The target is a GreA/GreB family transcription elongation factor from Propionibacteriales. The site considered here spans two of its helices and the short loop and strand that follow the second.

Target sequence: MSLLDHQIHQLSESARKRLQNEAAELTRRRAELLAEQGSEKGGDLVDQAWFATQQMEIENIDRRLARIEELLSATTVVSDAPEDTVAVGSVVTLRFNDGSTETYQVGLIEEQDGDVVALTPTSPLGRTLLGHQVGDKVTYDAPAGKMTVEIVEVRAA

Starting design, a helical minibinder of 90 residues: SILEELKEKLKEFKERYEEEKKEAEKLPPKKKKKLVQYLAKIKKMMKMAERNIKRAEENPEEREKAVNAIFFYLTIVAVVFEEIEKVKNS

Predicted starting complex, target first:
Amino acid sequence: MSLLDHQIHQLSESARKRLQNEAAELTRRRAELLAEQGSEKGGDLVDQAWFATQQMEIENIDRRLARIEELLSATTVVSDAPEDTVAVGSVVTLRFNDGSTETYQVGLIEEQDGDVVALTPTSPLGRTLLGHQVGDKVTYDAPAGKMTVEIVEVRAA
Amino acid sequence: SILEELKEKLKEFKERYEEEKKEAEKLPPKKKKKLVQYLAKIKKMMKMAERNIKRAEENPEEREKAVNAIFFYLTIVAVVFEEIEKVKNS
């Protein structure tokens, strides 16, 4: 198993809990859709279009539930790292050479909570950040060449 | 341990499943039909939880993945039991 495959199969405790809550919400929504179908009358074109839309939503729900099942069955949940250390699930603020800062959440897209941009641990920057602490300067391979960033803040998700 | 807590929760769900089966027989046909469908889903999810309990107990290296899967299946069971209560109270 490659290092890449190992890192792809990790979730934080927060992401696991969010996936579990999503599965509950989707299951409730699925039940609501089925209850609405049982109360409908008629079979005209408007009813047929409405039914098709509801079936598409149920299929989307089932596809997402299957994905959540797959993720939870095939991933390990990593515990929190020491405070100020970058780990899967961490939200990191980086300072670039031009003085600008950007904030990322390290992990799979499923780690993303809200509007914070996900930074996969398999990317050049993500791999380099893992295990480093606030105050560290790290160098990674960017498309235009090697780049150096400073870790100015690390917080748990 | 978390695995023992999950096993105890599954035991509670199995007992509730048997109670709901009996209660479903007393309901009007339309409600009974809905409950039978929900109970079939619960039974399937509980079987999957049982498989993952065995996975966790027999394969220490798979324990964390199995525990995560059990969380998924039991979460669905809990929600479906909530939906059963809505049907019974409607």

All structures and outcomes described here were computed, and none was measured.

In the starting model, the binder's third helix made most of the contacts. Its Phe71, Thr75, Val79, Glu82 and Glu83 ran along the first helix of the site, from target Gln20 to Ala31. Binder Lys65, Asn68, Ala69 and Tyr73 faced the second target helix and the segment beyond it, while binder Phe72 reached both helices. This design served as the current lead until a variant outranked it.

Ala69→Arg, in the binder's third helix, ranked far lower than the starting design. The alanine's methyl group had rested against target Ser73, and with arginine there the binder could not be placed reliably. A long, charged side chain probably had too little room where the helices approached so closely.

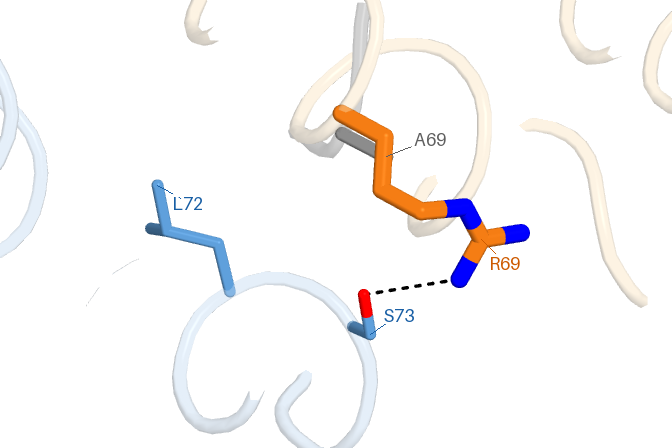
Binder Ala69→Arg beside target Leu72 and Ser73, with the old side chain in gray, the new one in orange and target residues in blue. Each close-up shows one of several predicted models, with close polar atoms joined by dashes; the text counts only contacts that most of the models share.

Arg55→Tyr + Val79→Ile gave a large predicted loss. Arg55, on the binder's second helix, had hydrogen-bonded to the backbone of target Ser73, while binder Val79 had nestled among target Ala24, Thr27 and Arg28. No dependable complex emerged. Tyrosine may have failed to reproduce the hydrogen bond, or isoleucine may have crowded its neighbors, but the two effects could not be separated.

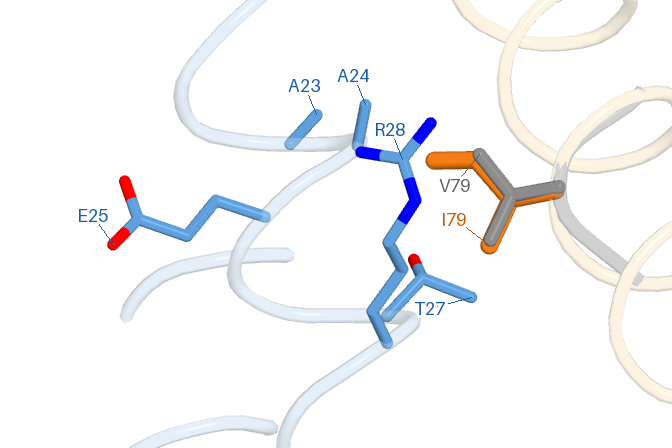
Binder Val79→Ile, overlaid on the earlier design's pose, near target Ala24, Thr27 and Arg28.

Lys34→Val + Val80→Leu ranked far higher and became the current lead. On the binder's second helix, Lys34 had made no lasting contact, whereas valine lay against target Ala35. On the third, Val80 had only grazed target Thr27, and the longer leucine settled against it. Binder Tyr38 also gained a hydrogen bond to the backbone of target Ala31 and contact with Leu34. Together, the replacements seem to have extended the nonpolar packing along this target helix, though neither was tested alone.

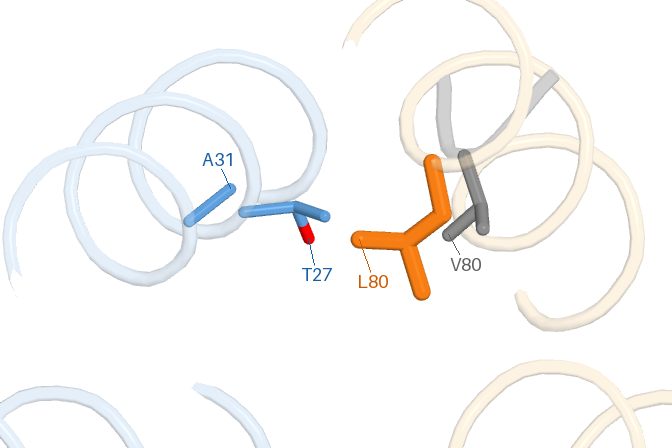
Binder Val80→Leu with target Thr27 and Ala31.

Against this new lead, Tyr38→Val + Glu64→His was predicted to be severely damaging. Binder Tyr38 had covered target Ala31 and Leu34 while making its hydrogen bond. At the other end of the interface, binder Glu64 had touched target Thr76 and hydrogen-bonded to the backbone of Val77. The variant had no trustworthy placement, perhaps because both ends were disturbed at once.

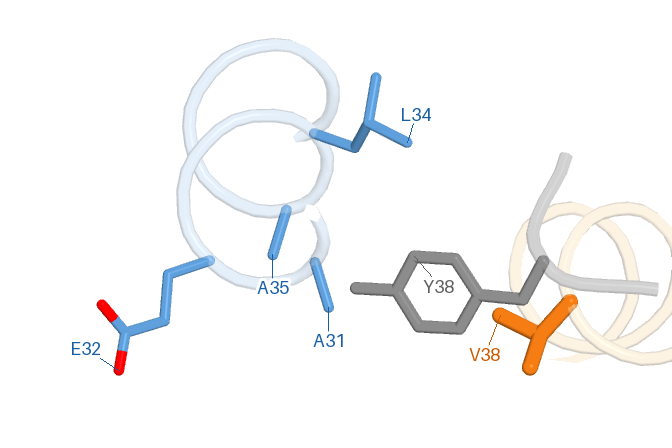
Binder Tyr38→Val facing target Ala31, Glu32, Leu34 and Ala35.

Asn68→Lys + Thr75→Val ranked far below the current lead. Binder Asn68 had leaned on target Leu72, and binder Thr75 on target Ala24; the new contacts were too uncertain to read. Lysine adds length and charge, while valine keeps threonine's shape but lacks its hydroxyl. Either change could have been responsible.

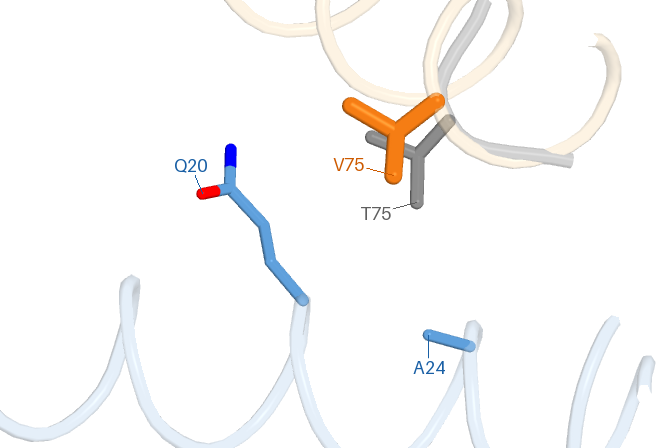
Binder Thr75→Val, superimposed on the earlier design's pose, with target Gln20 and Ala24.

Val34→Gly brought a large predicted loss. The binder's valine had packed against target Ala35, and without it no convincing arrangement was found. Glycine has no side chain to offer that surface and also tends to destabilize helices, so both packing and the binder's own structure may have suffered.

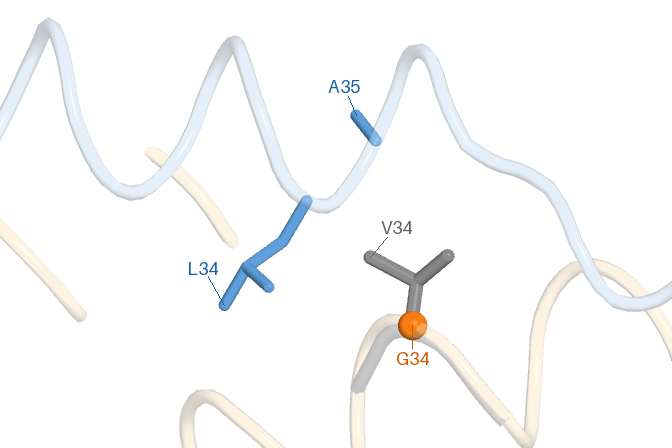
Binder Val34→Gly, laid onto the earlier design's pose, beside target Leu34 and Ala35.

Val79→His was predicted to be strongly damaging. The binder's valine had occupied the space between target Ala24, Thr27 and Arg28, and the histidine variant could not be positioned with confidence. A broad, polar ring was probably a poor match for a patch offering methyl groups and the hydrocarbon stem of an arginine.

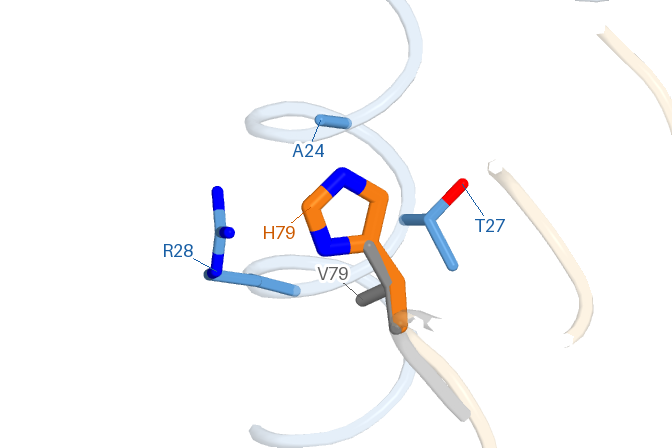
Binder Val79→His, overlaid on the earlier design's pose, among target Ala24, Thr27 and Arg28.

Val79→Gln also ranked far lower. No reliable complex showed how glutamine would meet the target patch that valine had filled. Glutamine is more flexible than histidine, so the result suggested that flexibility could not make up for extra length and polarity here.

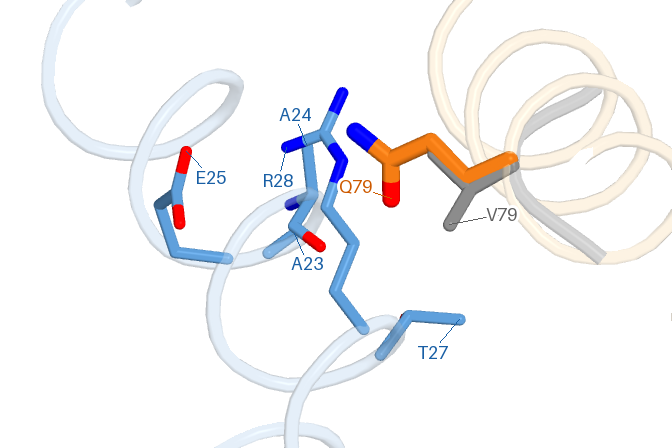
Binder Val79→Gln, placed on the earlier design's pose, near target Ala24, Thr27 and Arg28.

With Ile76→Thr, the predicted loss was large. Binder Ile76 had only brushed target Thr27, yet the variant lacked a well-defined binding mode. So light a contact did not explain the result. One possibility is that isoleucine supported the binder's own packing in a way that the smaller, polar threonine could not.

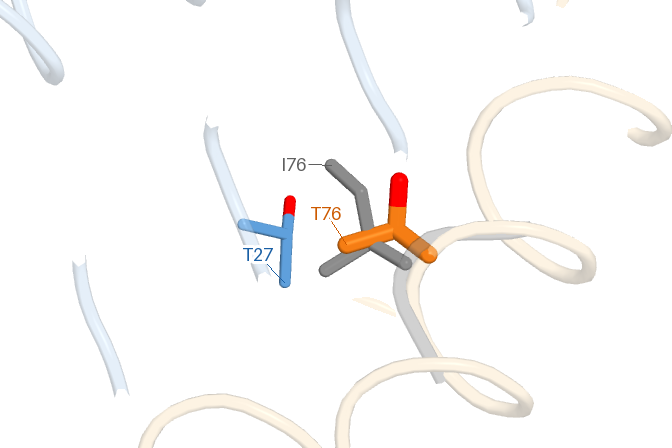
Binder Ile76→Thr, superimposed on the earlier design's pose, next to target Thr27.

Lys33→Ser + Asn68→Trp ranked far lower than the current lead. Binder position 33 had no persistent target contact before or after. At binder position 68, tryptophan lay against target Arg16 and Val77, whereas asparagine had met Leu72. Binder Glu83 also came close to target Glu32, pairing like charges. The bulky ring may have shifted the interface unfavorably, although an effect of the serine could not be excluded.

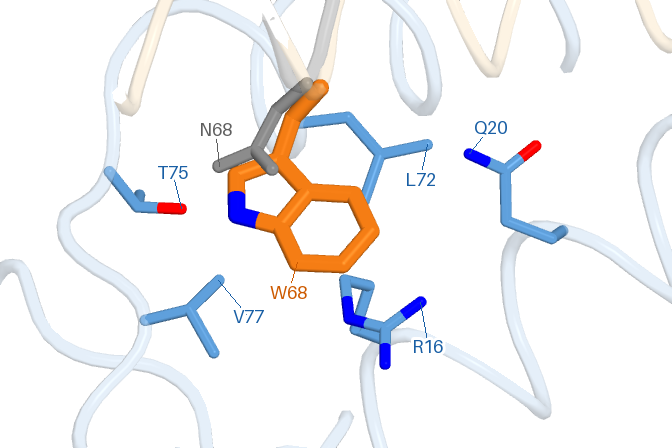
Binder Asn68→Trp with target Arg16, Gln20, Leu72, Thr75 and Val77.

Tyr38→Ile was predicted to be highly damaging. Isoleucine barely reached target Leu34 and kept neither tyrosine's packing on target Ala31 nor its hydrogen bond to that backbone. The distant bond from binder Glu64 to target Val77 disappeared too. Hydrophobicity alone appeared insufficient at this position, where the ring's reach and its hydroxyl probably mattered.

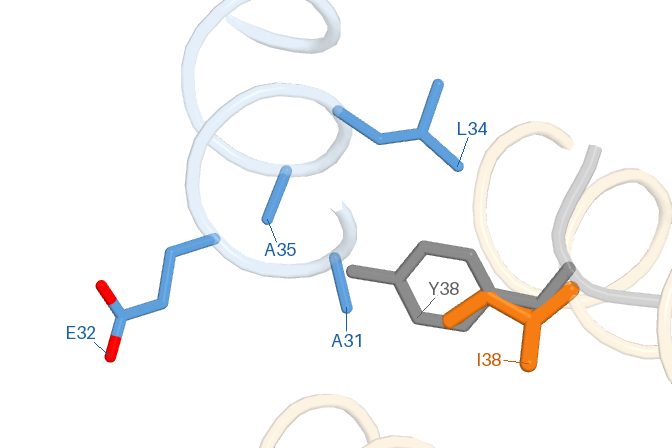
Binder Tyr38→Ile opposite target Ala31, Glu32, Leu34 and Ala35.

Tyr73→Arg produced a large predicted loss. The binder's tyrosine had both packed against target Glu69 and hydrogen-bonded to it. Arginine might look like a natural partner for glutamate, but the variant gave no credible complex. The chance of a salt bridge apparently did not compensate for losing a rigid ring with a well-placed hydroxyl.

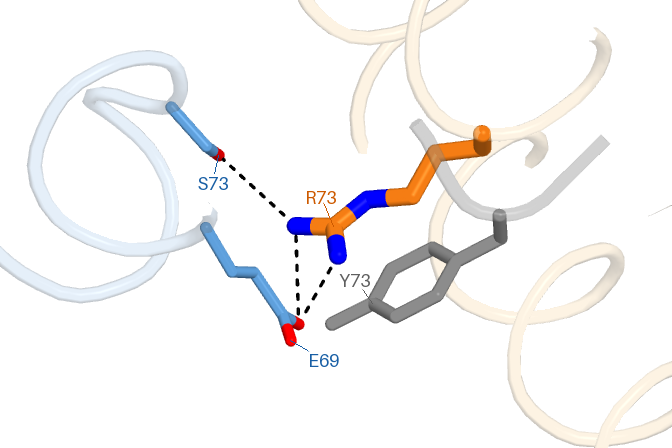
Binder Tyr73→Arg beside target Glu69 and Ser73.

Asn68→Arg + Phe72→Tyr ranked far lower. Binder Asn68 had touched target Leu72, and binder Phe72 had sat between the target helices against Ala23, Leu65, Ile68, Glu69 and Leu72. The variant's placement was unresolved. Burying a hydroxyl in that largely nonpolar groove could be costly, but so could the longer, charged side chain at binder position 68.

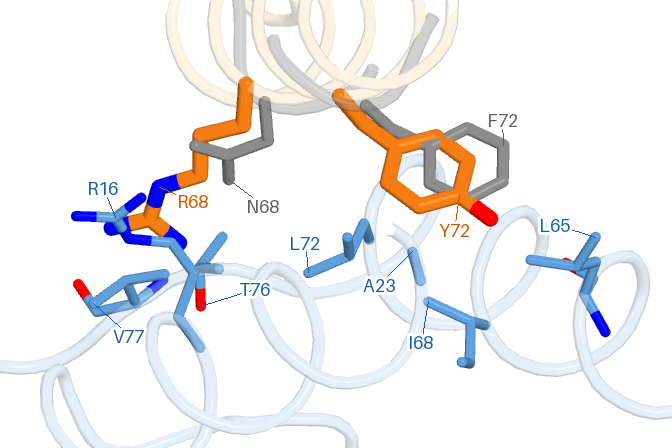
Binder Asn68→Arg + Phe72→Tyr, laid onto the earlier design's pose, with target Arg16, Ala23, Leu65, Ile68, Leu72, Thr76 and Val77.

Ile76→Met ranked lower than the current lead. Methionine made fuller contact with target Thr27 than isoleucine had, but binder Glu83 moved near the similarly charged target Glu32. That repulsion, or the loss of isoleucine's branched shape within the binder, may have outweighed the added packing.

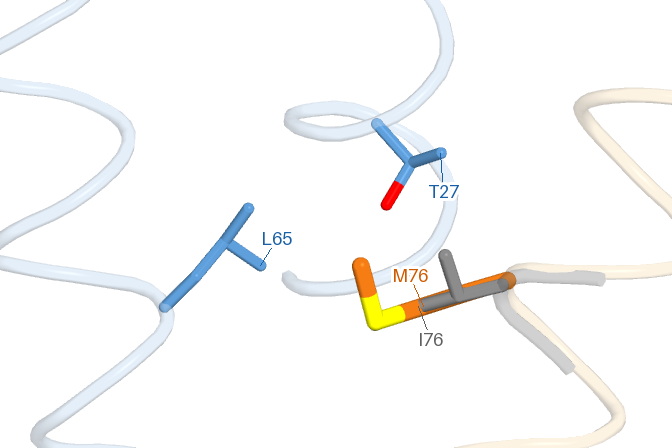
Binder Ile76→Met with target Thr27 and Leu65.

Lys65→Arg was predicted to be advantageous and joined Val34 and Leu80 in the current lead. The binder's lysine had lain against target Ala74 and Thr75, where the helix gives way to a loop. Arginine kept those contacts and added target Ser73. Since the charge was unchanged, the gain plausibly came from the broader guanidinium group covering more of the helix end.

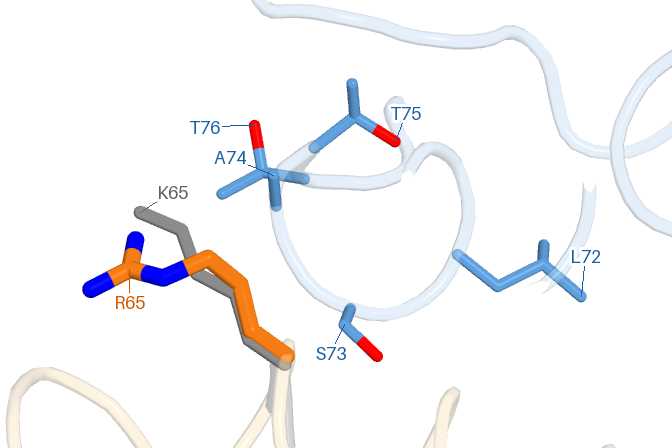
Binder Lys65→Arg alongside target Leu72 through Thr76.

Val79→Tyr ranked far below the updated lead. Valine had still fitted among target Ala24, Thr27 and Arg28, whereas tyrosine left the complex poorly defined. As with histidine and glutamine, the likeliest reading was that a larger, more polar side chain did not suit this tight spot.

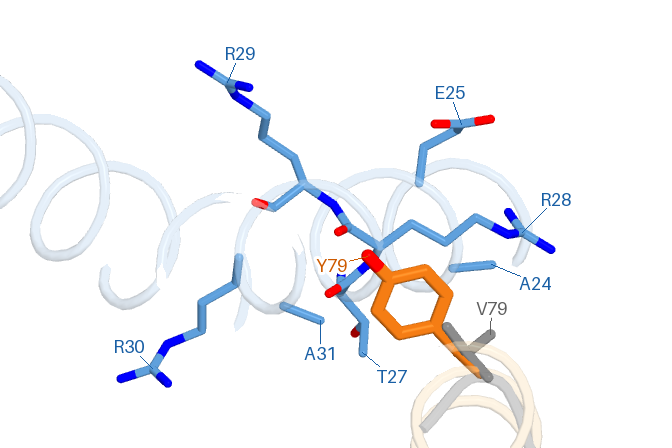
Binder Val79→Tyr, overlaid on the earlier design's pose, near target Ala24, Thr27, Arg28 and Ala31.

Lys41→Asp + Phe71→Thr gave a predicted gain, and both replacements were kept. Lys41, on the binder's second helix, had been near the positive target Arg30 in the starting model and had no steady partner in the current lead. Aspartate formed a salt bridge with that arginine. Binder Phe71 had by now only skimmed target Gln20, whereas threonine packed against it, and binder Asn68 gained a backbone hydrogen bond to the same glutamine. Charge pairing and a closer fit may both have contributed, but their shares were not isolated.

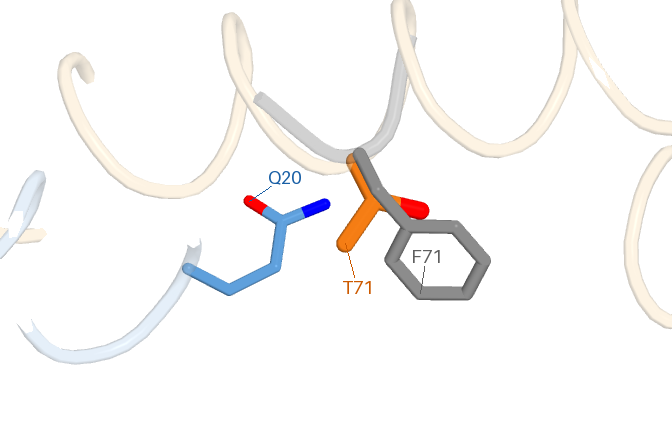
Binder Phe71→Thr next to target Gln20.

The best design overall carried Lys34→Val + Lys41→Asp + Lys65→Arg + Phe71→Thr + Val80→Leu. It ranked far higher than the start, and its interface was predicted with confidence.

Final sequence: SILEELKEKLKEFKERYEEEKKEAEKLPPKKKKVLVQYLADIKKMMKMAERNIKRAEENPEERERAVNAITFYLTIVAVLFEEIEKVKNS

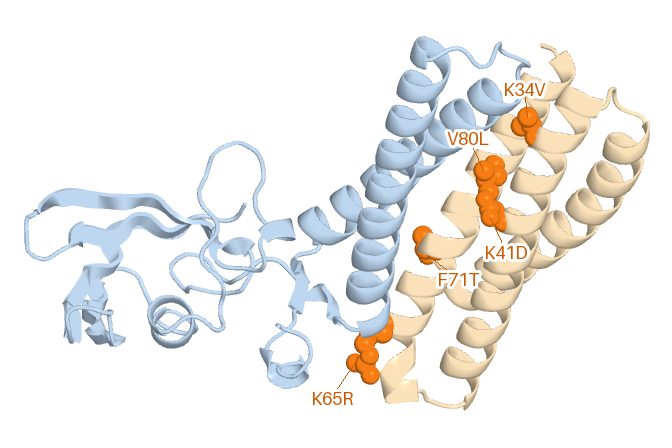
The whole final complex, with the target in pale blue, the binder in pale orange and side chains that differ from the start as orange spheres.

At the center of this site, the predictions favored a closely fitted binder helix. Its Phe72 filled the groove between the target helices, its small Ala69 sat against target Ser73, and its Tyr73 offered a ring and hydroxyl to target Glu69. A compact, nonpolar Val79 suited the target patch of Ala24, Thr27 and Arg28. Around these, the best design placed binder Thr71 and Asn68 at target Gln20, binder Thr75 at target Ala24 and binder Leu80 at target Thr27, with isoleucine preferred at binder position 76.

At the edges, the favored design combined packing with backbone hydrogen bonds and complementary charge. Binder Val34 and Tyr38 covered target Ala31, Leu34 and Ala35, while the acidic binder Asp41 and Glu82 paired with target Arg30 and Arg28, respectively. Binder Arg55, Glu64 and Arg65 held the target stretch from Ser73 to Val77. Binder Lys86 remained near target Arg28, a like-charge pairing that no variant tested.

The predictions argued against enlarging binder positions 69 or 79, trading Tyr38 for a branched aliphatic residue or Tyr73 for arginine, and putting glycine at 34 or threonine at 76. With less certainty, because other changes accompanied them, they also disfavored long or bulky residues at binder position 68, a hydroxyl on binder Phe72, and arrangements that brought binder Glu83 close to target Glu32.